# Reading a Helical Interface, Mutation by Mutation

A phenylalanine in a loop of the target lies against the binder, with an arginine, an alanine and a histidine from a neighbouring helix close by. A binder that sits here must satisfy greasy and charged surface at once. The target is the regulator of nucleoside diphosphate kinase from a *Syntrophorhabdus* species, and the binder is a small helical protein. All structures and all changes in binding described here are computed; none has been measured.

Target sequence: MKPKEVCITQLDMERLRAHIAVSGGDSADVLEQKLASARIVCSKDVPGDTITMNSVVRIRYVDTGEEHTFALVFPGNRIETNAISVMGRAGAALLGCREKDVVEWQVPAGRKRVQVLEVLYQPERMGKYYG

Starting binder: MKELYDLQQGLQYGWLGLIFKFLKTSTKKERKEFKKLISKDFKEYQKDMEEINEEIEKSGEEEAEKLRKKIIKSSGKFIGSVLKYRDLIIKKRN

Predicted structure:
């Protein structure tokens, strides 16, 4: 099976590469690989159900059935009360994924698996390309 | 208080854009050097923003102007460092 190709907006790609250049970290490799294989699109062309920066997303953990809702953000942003960093393992794995995708990432205890249930808010769908 | 978070994000997107513009023409060696030079300044910037975010959560509108000035000051200092280290690396190319 081929790895799933994701769509990432050009603005998100530019900002992610810039942030990696100052911060680094273990998830930087995951993000760099995702950016290298992604289809880079203009903000107006990204599918409306794709997780982009500042999107609000509802997910379900496959193992437990627990659901969580959060915004995907750069570290330090507080646009919502619940937010996760794109620079973390979960955030890096979720970027570019779409509704109904099953997404995995590695943790010390094994793998975490989630299903993307809904992209509740995507700035690009609302014409907000700054977040 | 949403206005203060919007300001932080706008300034962050500003310096991300400056860094990306530099990266487009930089070598791998130059990117490593830039990361070394900026690392302490970035950690200080992160600490400042975290402290400001904690103050925002504790504050009302009467504190907004003070907090706005803190955001601009710390972000401006970091942007200055970005420009400084970018320029140092570019000078070495000659």
């Amino acid at each position: 099976m081929k790895p799933k190709e994701v769509c990432i907006t050009q603005l998100d790609m530019e900002r992610l590469r810039a942030h990696i250049a100052v911060s680094g970290g273990d998830s930087a490799d995951v993000l760099e690989q995702k950016l290298a294989s992604a289809r880079i699109v203009c903000s107006k062309d990204v599918p409306g159900d794709t997780i982009t920066m500042n999107s609000v997303v509802r997910i379900r953990y496959v193992d437990t059935g627990e659901e969580h809702t959060f915004a995907l953000v750069f570290p330090g942003n507080r646009i919502e009360t619940n937010a996760i960093s794109v620079m973390g393992r979960a955030g890096a794995a979720l970027l570019g994924c779409r509704e109904k995708d099953v997404v995995e990432w590695q943790v010390p205890a094994g793998r975490k698996r989630v299903q993307v249930l809904e992209v509740l808010y995507q700035p690009e769908r609302m014409g907000k390309y700054y977040g | 208080m949403k206005e203060l978070y919007d300001l932080q994000q706008g300034l962050q997107y500003g310096w991300l854009g400056l860094i990306f513009k530099f990266l487009k023409t930089s070598t791998k060696k130059e990117r490593k050097e830039f990361k070394k030079l900026i690392s302490k300044d970035f950690k200080e910037y992160q600490k400042d923003m975290e402290e400001i975010n904690e103050e925002i959560e504790k504050s009302g509108e009467e504190e907004a102007e003070k907090l706005r000035k803190k955001i601009i000051k710390s972000s401006g200092k970091f942007i200055g460092s970005v420009l400084k280290y970018r320029d140092l690396i570019i000078k070495k190319r000659n």

The phenylalanine is the target's Phe74, and its neighbours are the target's Arg15, Ala18 and His19. In the starting model, Tyr13 and Leu16 on the binder's helix 1 both meet Phe74. Further along that helix, Trp15, Ile19, Phe20 and Leu23 follow the target's helical surface, while Ile38 and Phe42 on helix 2 reach the target's Val22. Each mutant below is compared with the parent, the best design so far. Try to guess each outcome before reading it.

## Methionine in place of Lys35

Lys35 sits on the binder's helix 2, in light contact with the target's Ala21, Val22, Ser23 and Gly24. The mutation swaps its charge for a flexible, greasy side chain. Against the target, the mutant is predicted to perform far worse than the parent, which is kept. The model finds no reliable placement for this binder, so there are no new contacts to interpret, and the old ones do not explain so large a loss.

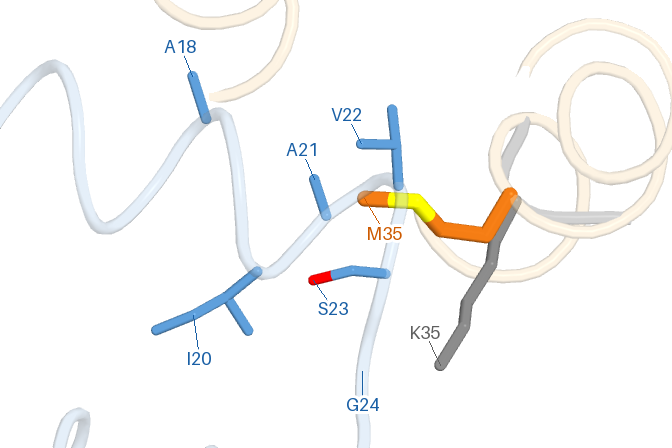
Methionine in place of Lys35, laid onto the earlier design's pose, near the target's Ala21, Val22 and Ser23; old side chain gray, new one orange, target residues blue. Throughout, dashed lines are the polar contacts of just the one model drawn; the description keeps to bonds found in a majority of the models.

## Isoleucine in place of Gln9

Gln9, on helix 1, brushes the target's Asn54, Asn77, Ile79, Tyr130 and Gly131 without settling on any of them. The binder bearing isoleucine is predicted to stick to the target better than the parent does, and it becomes the new parent. Ile9 makes only slight contact with the target's Asn77 and Arg78, so the contacts alone do not account for the gain. A likely reason is that a greasy side chain loses less than a polar one when it is partly buried.

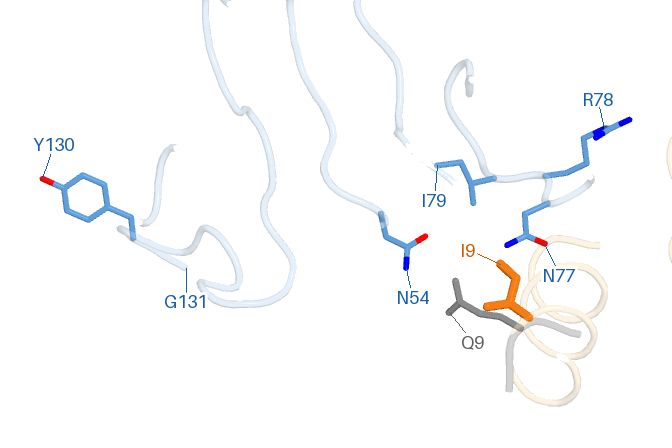
Isoleucine in place of Gln9, near the target's Asn77, Arg78 and Tyr130.

## Phenylalanine in place of Tyr5, with arginine in place of Tyr13

Both tyrosines are on helix 1. Tyr5 rests against the target's Arg78. Tyr13 lies against the target's Arg15 and Phe74 and hydrogen-bonds to Asn54. Computed for the pair: far weaker binding to the target, so the parent stays. No trustworthy pose emerges. Arg13 would bring a positive charge towards the target's Arg15, which may contribute, but the two mutations are not separated here.

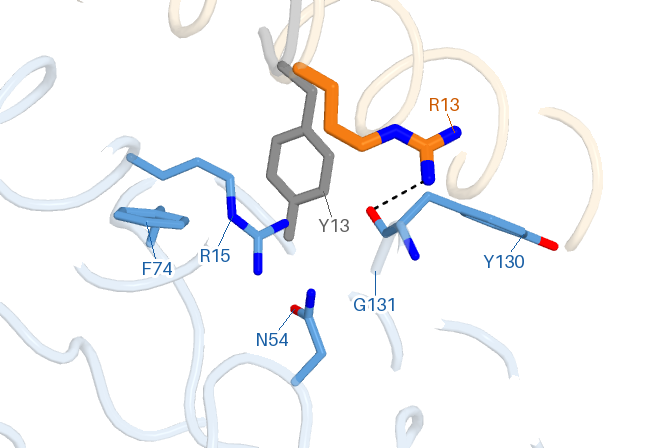
Arginine in place of Tyr13, near the target's Arg15, Asn54 and Phe74.

## Methionine in place of Trp15, with asparagine in place of Phe42

Trp15, on helix 1, covers the target's Val22. Phe42, on helix 2, covers Val22 and Ser23. In this double mutant, the binder's hold on the target is predicted to be far weaker, and the parent is kept. The whole binder shifts. Met15 has no lasting contact, while Asn42 now lies against the target's Met126 and hydrogen-bonds to the backbone of Pro123. Tyr13 loses its bond to Asn54, and Leu23 loses Ala21. Removing two aromatic side chains probably weakens the greasy contact that holds the original pose.

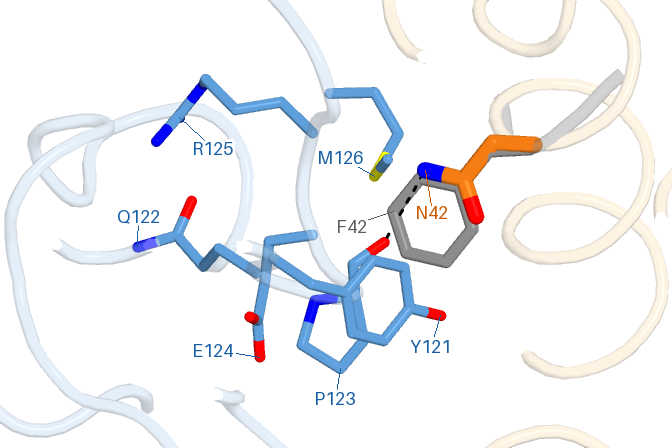
Asparagine in place of Phe42, with the old binder laid onto the new pose, near the target's Pro123 and Met126.

## Serine in place of Ile9

Ile9, gained earlier, grazes the target's Asn77 and Arg78. Against the target, the serine mutant is predicted to perform far worse than the parent, which remains. Ser9 keeps no steady contact, although Phe42 now also reaches the target's His19. Serine is small and polar, so the likely cost is the loss of greasy surface at this position.

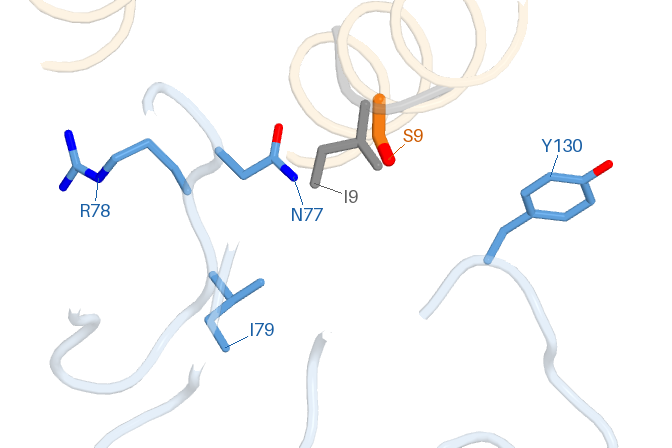
Serine in place of Ile9, near the target's Asn77, Arg78 and Tyr130.

## Tyrosine in place of Phe20

Phe20, on helix 1, lies against the target's Met13 and Glu14. The mutation keeps the ring and adds a hydroxyl group. The binder bearing tyrosine is predicted to stick to the target better than the parent does, and it becomes the new parent. Tyr20 now sits against the target's Glu14 and Arg17, and Ile9 settles against Tyr130. The added polarity probably suits a ring that lies between charged side chains.

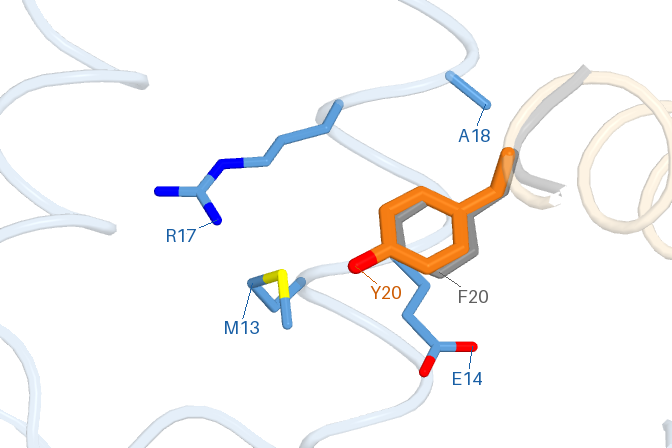
Tyrosine in place of Phe20, near the target's Met13, Glu14 and Arg17.

## Arginine in place of Lys2

Lys2, near the start of helix 1, sits close to the target's Lys128, two positive charges side by side. Computed for arginine here: binding to the target about the same as the parent's, so the parent stays. Arg2 lies against the target's Glu80 and hydrogen-bonds to it through its own backbone, and Tyr5 also reaches Glu80. The mutation preserves the positive charge, which may be why so little changes.

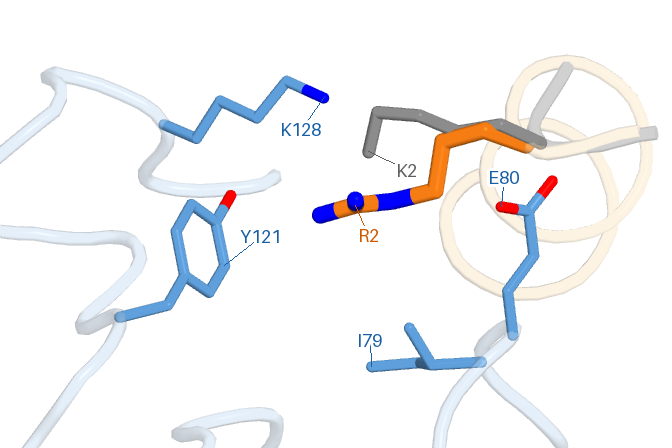
Arginine in place of Lys2, near the target's Glu80 and Lys128.

## Asparagine in place of Tyr13, with methionine in place of Leu16

Tyr13 lies against the target's Arg15, Phe74 and Tyr130 and hydrogen-bonds to Asn54. Leu16, one turn along, covers Arg15, Ala18, His19 and Phe74. In this double mutant, the binder's hold on the target is predicted to be about the same, and the parent is kept. Met16 covers the same four residues. Asn13 hydrogen-bonds to the target's Arg15 and to the backbone of Tyr130, but Ile9 loses its contact with Tyr130. The new polar bonds may offset the lost ring, though the pair cannot show each mutation's share.

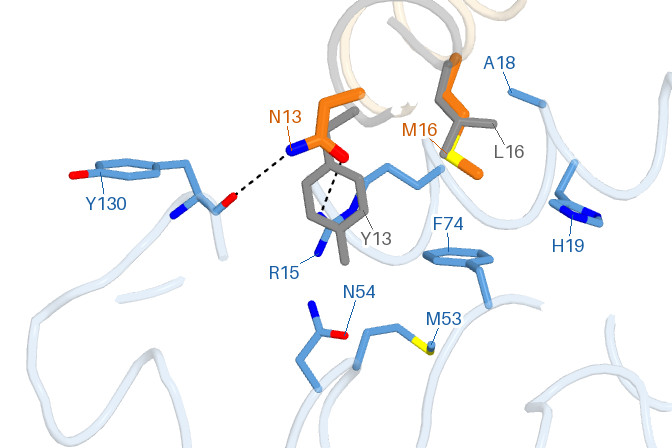
Asparagine in place of Tyr13 and methionine in place of Leu16, near the target's Arg15, His19 and Phe74.

## Glutamine in place of Tyr20, with leucine in place of Lys35

Tyr20 lies against the target's Glu14 and Arg17. Lys35, on helix 2, rests its side chain on Val22. Against the target, this double mutant is predicted to perform far worse than the parent, which stays. The model cannot place the binder with confidence. Glutamine lacks the ring and leucine lacks the charge, but nothing here tells which loss matters more.

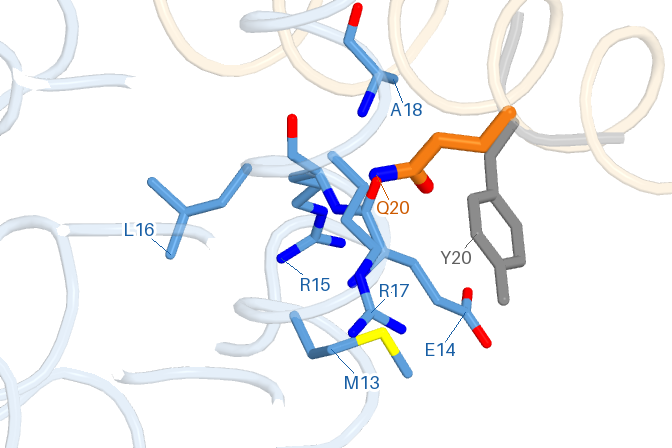
Glutamine in place of Tyr20, laid onto the earlier design's pose, near the target's Glu14 and Arg17.

## Isoleucine in place of Leu16

Leu16 covers the target's Arg15, Ala18, His19 and Phe74. Isoleucine has the same number of atoms and is similarly greasy, but it branches closer to the backbone. The binder bearing it is predicted to stick to the target far worse than the parent does, so the parent is kept. Ile16 holds on to Arg15 and Ala18 but loses His19 and Phe74. Tyr13 also loses Phe74 and its bond to Asn54. Shape, rather than greasiness, seems to be what fails.

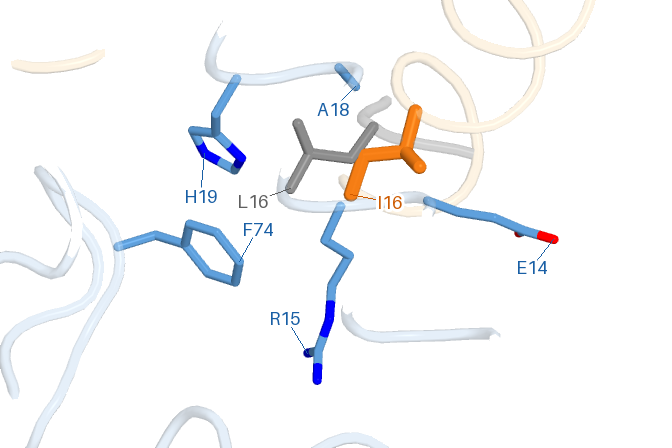
Isoleucine in place of Leu16, near the target's Arg15, Ala18, His19 and Phe74.

## Phenylalanine in place of Leu23, with serine in place of Glu54

Leu23, towards the end of helix 1, sits against the target's Ala21. Glu54, on helix 2, lightly touches Arg78. Computed for the pair: far weaker binding to the target, and the parent remains. Phe23 still meets Ala21, while Ser54 has no lasting contact. These small changes do not explain the size of the loss, and neither mutation can be blamed alone.

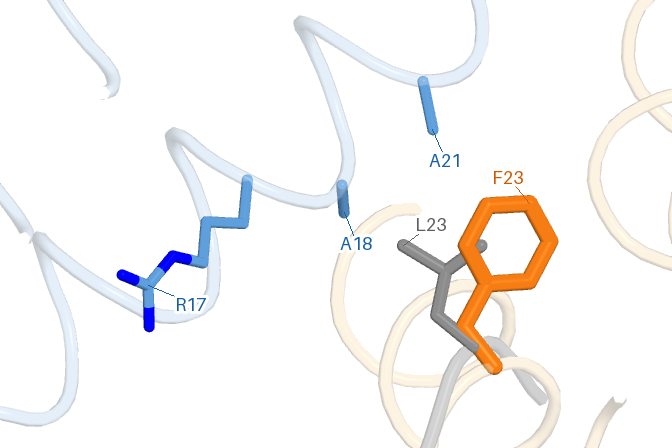
Phenylalanine in place of Leu23, near the target's Arg17, Ala18 and Ala21.

## Methionine in place of Lys2, with proline in place of Leu23

Lys2 is the positive residue near the target's Lys128, and Leu23 is the one against Ala21. In this double mutant, the binder's hold on the target is predicted to be far weaker, and the parent is kept. No dependable pose is found. Proline disrupts helices, so a damaged helix 1 is a plausible cause, although Met2 changes at the same time.

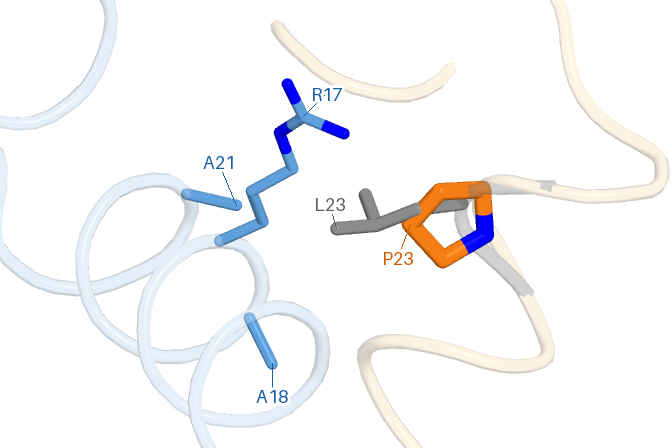
Proline in place of Leu23, laid onto the earlier design's pose, near the target's Arg17, Ala18 and Ala21.

## Histidine in place of Lys2, with arginine in place of Tyr20

Lys2 again starts near the target's Lys128, and Tyr20 against Glu14 and Arg17. Against the target, this double mutant is predicted to perform far worse than the parent, which stays. Yet the new contacts look attractive: His2 hydrogen-bonds to Glu80, and Arg20 forms a salt bridge with Glu14. Arg20 no longer rests against the target's Arg17, however, and repulsion between these like charges may be part of the cost.

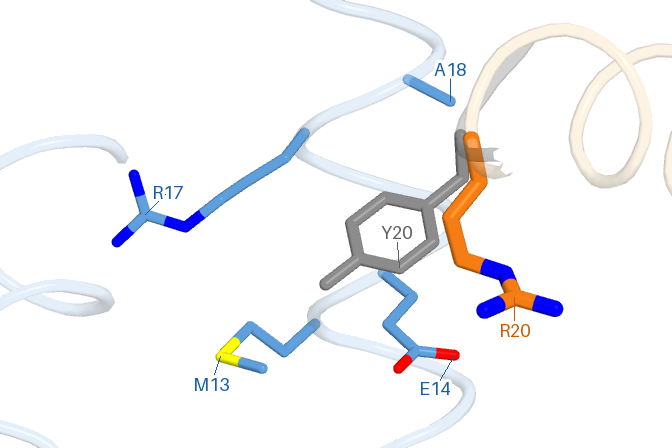
Arginine in place of Tyr20, near the target's Glu14 and Arg17.

## Tryptophan in place of Leu16

Leu16 still covers Arg15, Ala18, His19 and Phe74, and the mutation puts a much larger ring system there. The binder bearing tryptophan is predicted to stick to the target far worse than the parent does, so the parent is kept. Trp16 touches Arg15, Ala18 and Phe74 but not His19. Tyr13 trades its bond to Asn54 for one to the backbone of Tyr130, and Ile9 loses Tyr130. The side chain is probably too bulky for the space.

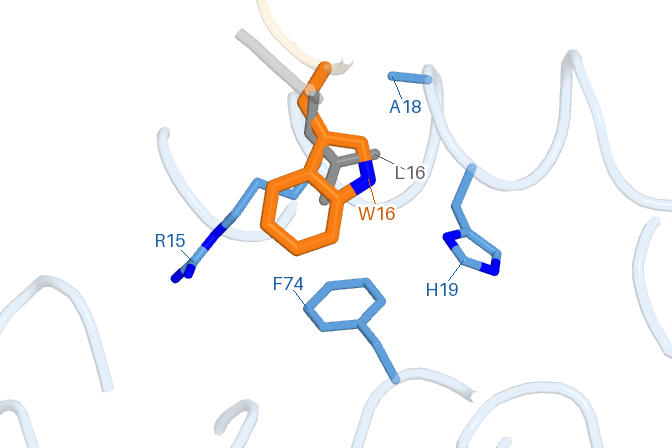
Tryptophan in place of Leu16, near the target's Arg15, Ala18, His19 and Phe74.

## Asparagine in place of Asp6

Asp6, on helix 1, forms a salt bridge with the target's Lys128. The mutation removes the negative charge at almost constant size. Computed for asparagine: binding to the target about the same as the parent's, so the parent stays. Asn6 has no steady contact, and Ile9 loses Tyr130, while Phe42 gains His19. The salt bridge may add little overall.

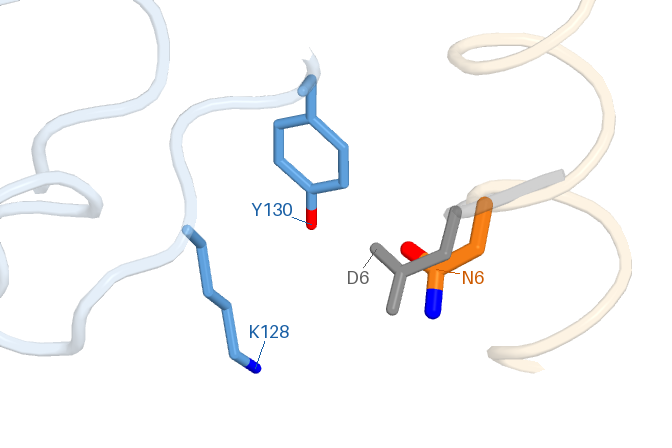
Asparagine in place of Asp6, near the target's Lys128 and Tyr130.

## Glutamine in place of Phe42, with lysine in place of Glu54

Phe42 covers the target's Val22 and Ser23, and Glu54 lightly touches Arg78. In this double mutant, the binder's hold on the target is predicted to be far weaker, and the parent is kept. The binder moves to a different pose, where Gln42 hydrogen-bonds to Tyr121 and lies against Pro123 and Met126. Lys54 makes no lasting contact. Losing the greasy ring may free helix 2 to move, but Lys54 also places a positive charge on the side that faced Arg78.

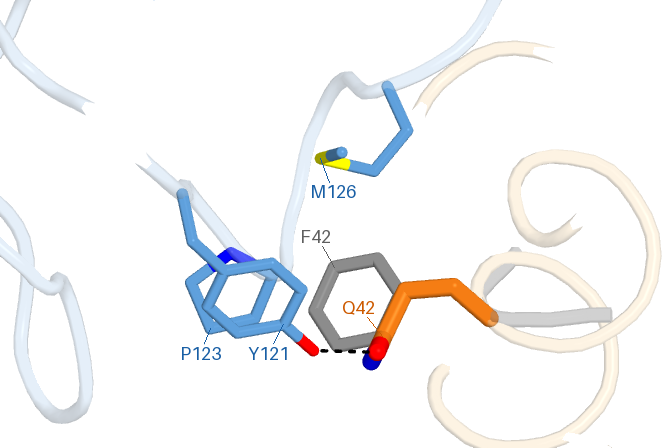
Glutamine in place of Phe42, with the old binder laid onto the new pose, near the target's Tyr121, Pro123 and Met126.

## Valine in place of Ile9

Ile9 rests against the target's Tyr130. Valine is one carbon smaller and just as nonpolar in character. Against the target, the valine mutant is predicted to perform on par with the parent, which stays. Val9 only grazes Asn77, while Trp15 gains Val22 and Phe42 gains His19. Keeping the position greasy appears to be enough.

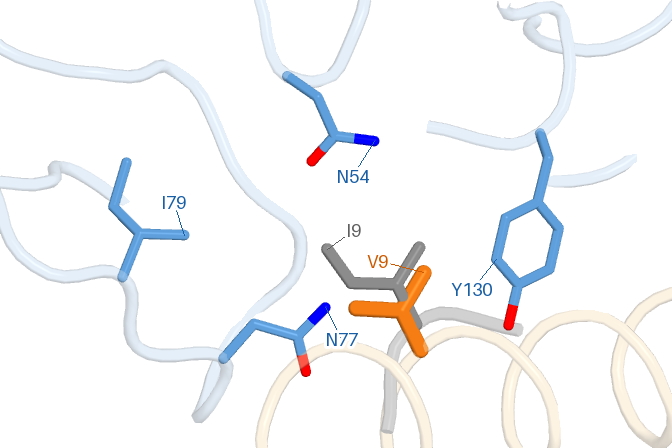
Valine in place of Ile9, near the target's Asn77 and Tyr130.

## Glutamate in place of Gly10, with phenylalanine in place of Arg31

Neither Gly10 on helix 1 nor Arg31 on helix 2 has a steady contact with the target. The binder bearing both mutations is predicted to stick to the target better than the parent does, and it becomes the new parent. Glu10 grazes Tyr130, and Phe31 lies against the target's Ala21. That new greasy contact is a reasonable source of the gain, but the contribution of Glu10 is not isolated.

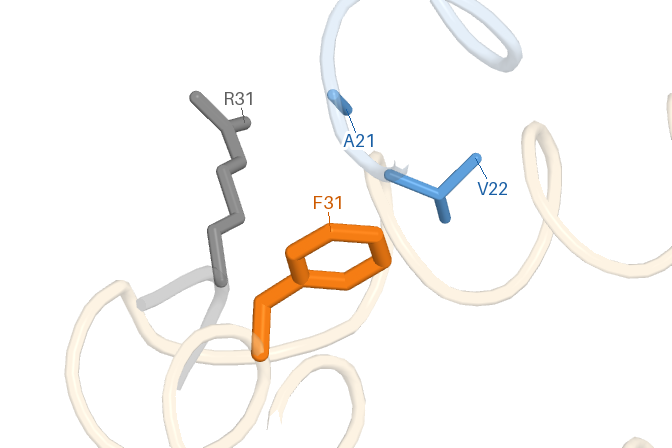
Phenylalanine in place of Arg31, near the target's Ala21 and Val22.

## Leucine in place of Gln46

Gln46, on helix 2, has no steady contact with the target. Computed for leucine: binding to the target about the same as the parent's, so the parent is kept. Leu46 does lie against the target's Pro75, Met49 reaches Gly76, and Asp6 and Gln12 gain hydrogen bonds to Tyr130 and to the backbone of Pro75. The added contacts do not explain why nothing improves.

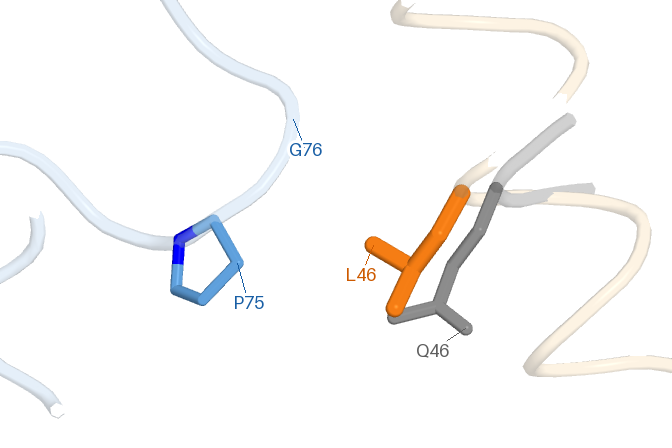
Leucine in place of Gln46, near the target's Pro75 and Gly76.

## The final design

The best design carries Ile9, Glu10, Tyr20 and Phe31, and it is predicted to bind far better than the starting binder.

Final binder: MKELYDLQIELQYGWLGLIYKFLKTSTKKEFKEFKKLISKDFKEYQKDMEEINEEIEKSGEEEAEKLRKKIIKSSGKFIGSVLKYRDLIIKKRN

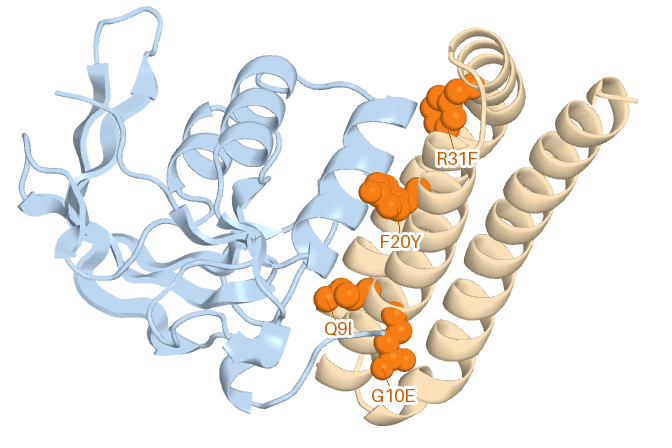
The whole final complex, with the target pale blue, the binder pale orange, and the side chains that differ from the start shown as orange spheres.

## What this target wants from a binder

The predictions favor a helix 1 that presents a precise greasy face. Position 16 is the strictest: leucine fits around the target's Arg15, Ala18, His19 and Phe74, isoleucine and tryptophan cost a great deal, and methionine is tolerated alongside Asn13. Position 9 wants a greasy side chain, isoleucine or valine, and not serine. Position 20 favors tyrosine beside Glu14 and Arg17; glutamine and arginine appear only in losing pairs.

Tyrosine at position 13 suits its mixed surroundings. Asparagine can serve there alongside Met16, while arginine appears in a failed pair. Leucine is the safe choice at position 23, since phenylalanine and proline both come with large losses, though each has a partner mutation.

On helix 2, keep phenylalanine at position 42: both polar replacements, each in a pair, accompany a shifted pose. Keep Lys35 as well, because methionine alone is costly there. Phe31, introduced with Glu10, adds contact with Ala21.

Charge at the edge is more forgiving. Arginine can replace Lys2, and Asp6 can lose its charge, with little predicted effect. Above all, avoid judging a mutation by its new contacts alone: Arg20 gains a salt bridge in a mutant that loses badly, and Leu46 gains greasy contact without any predicted benefit.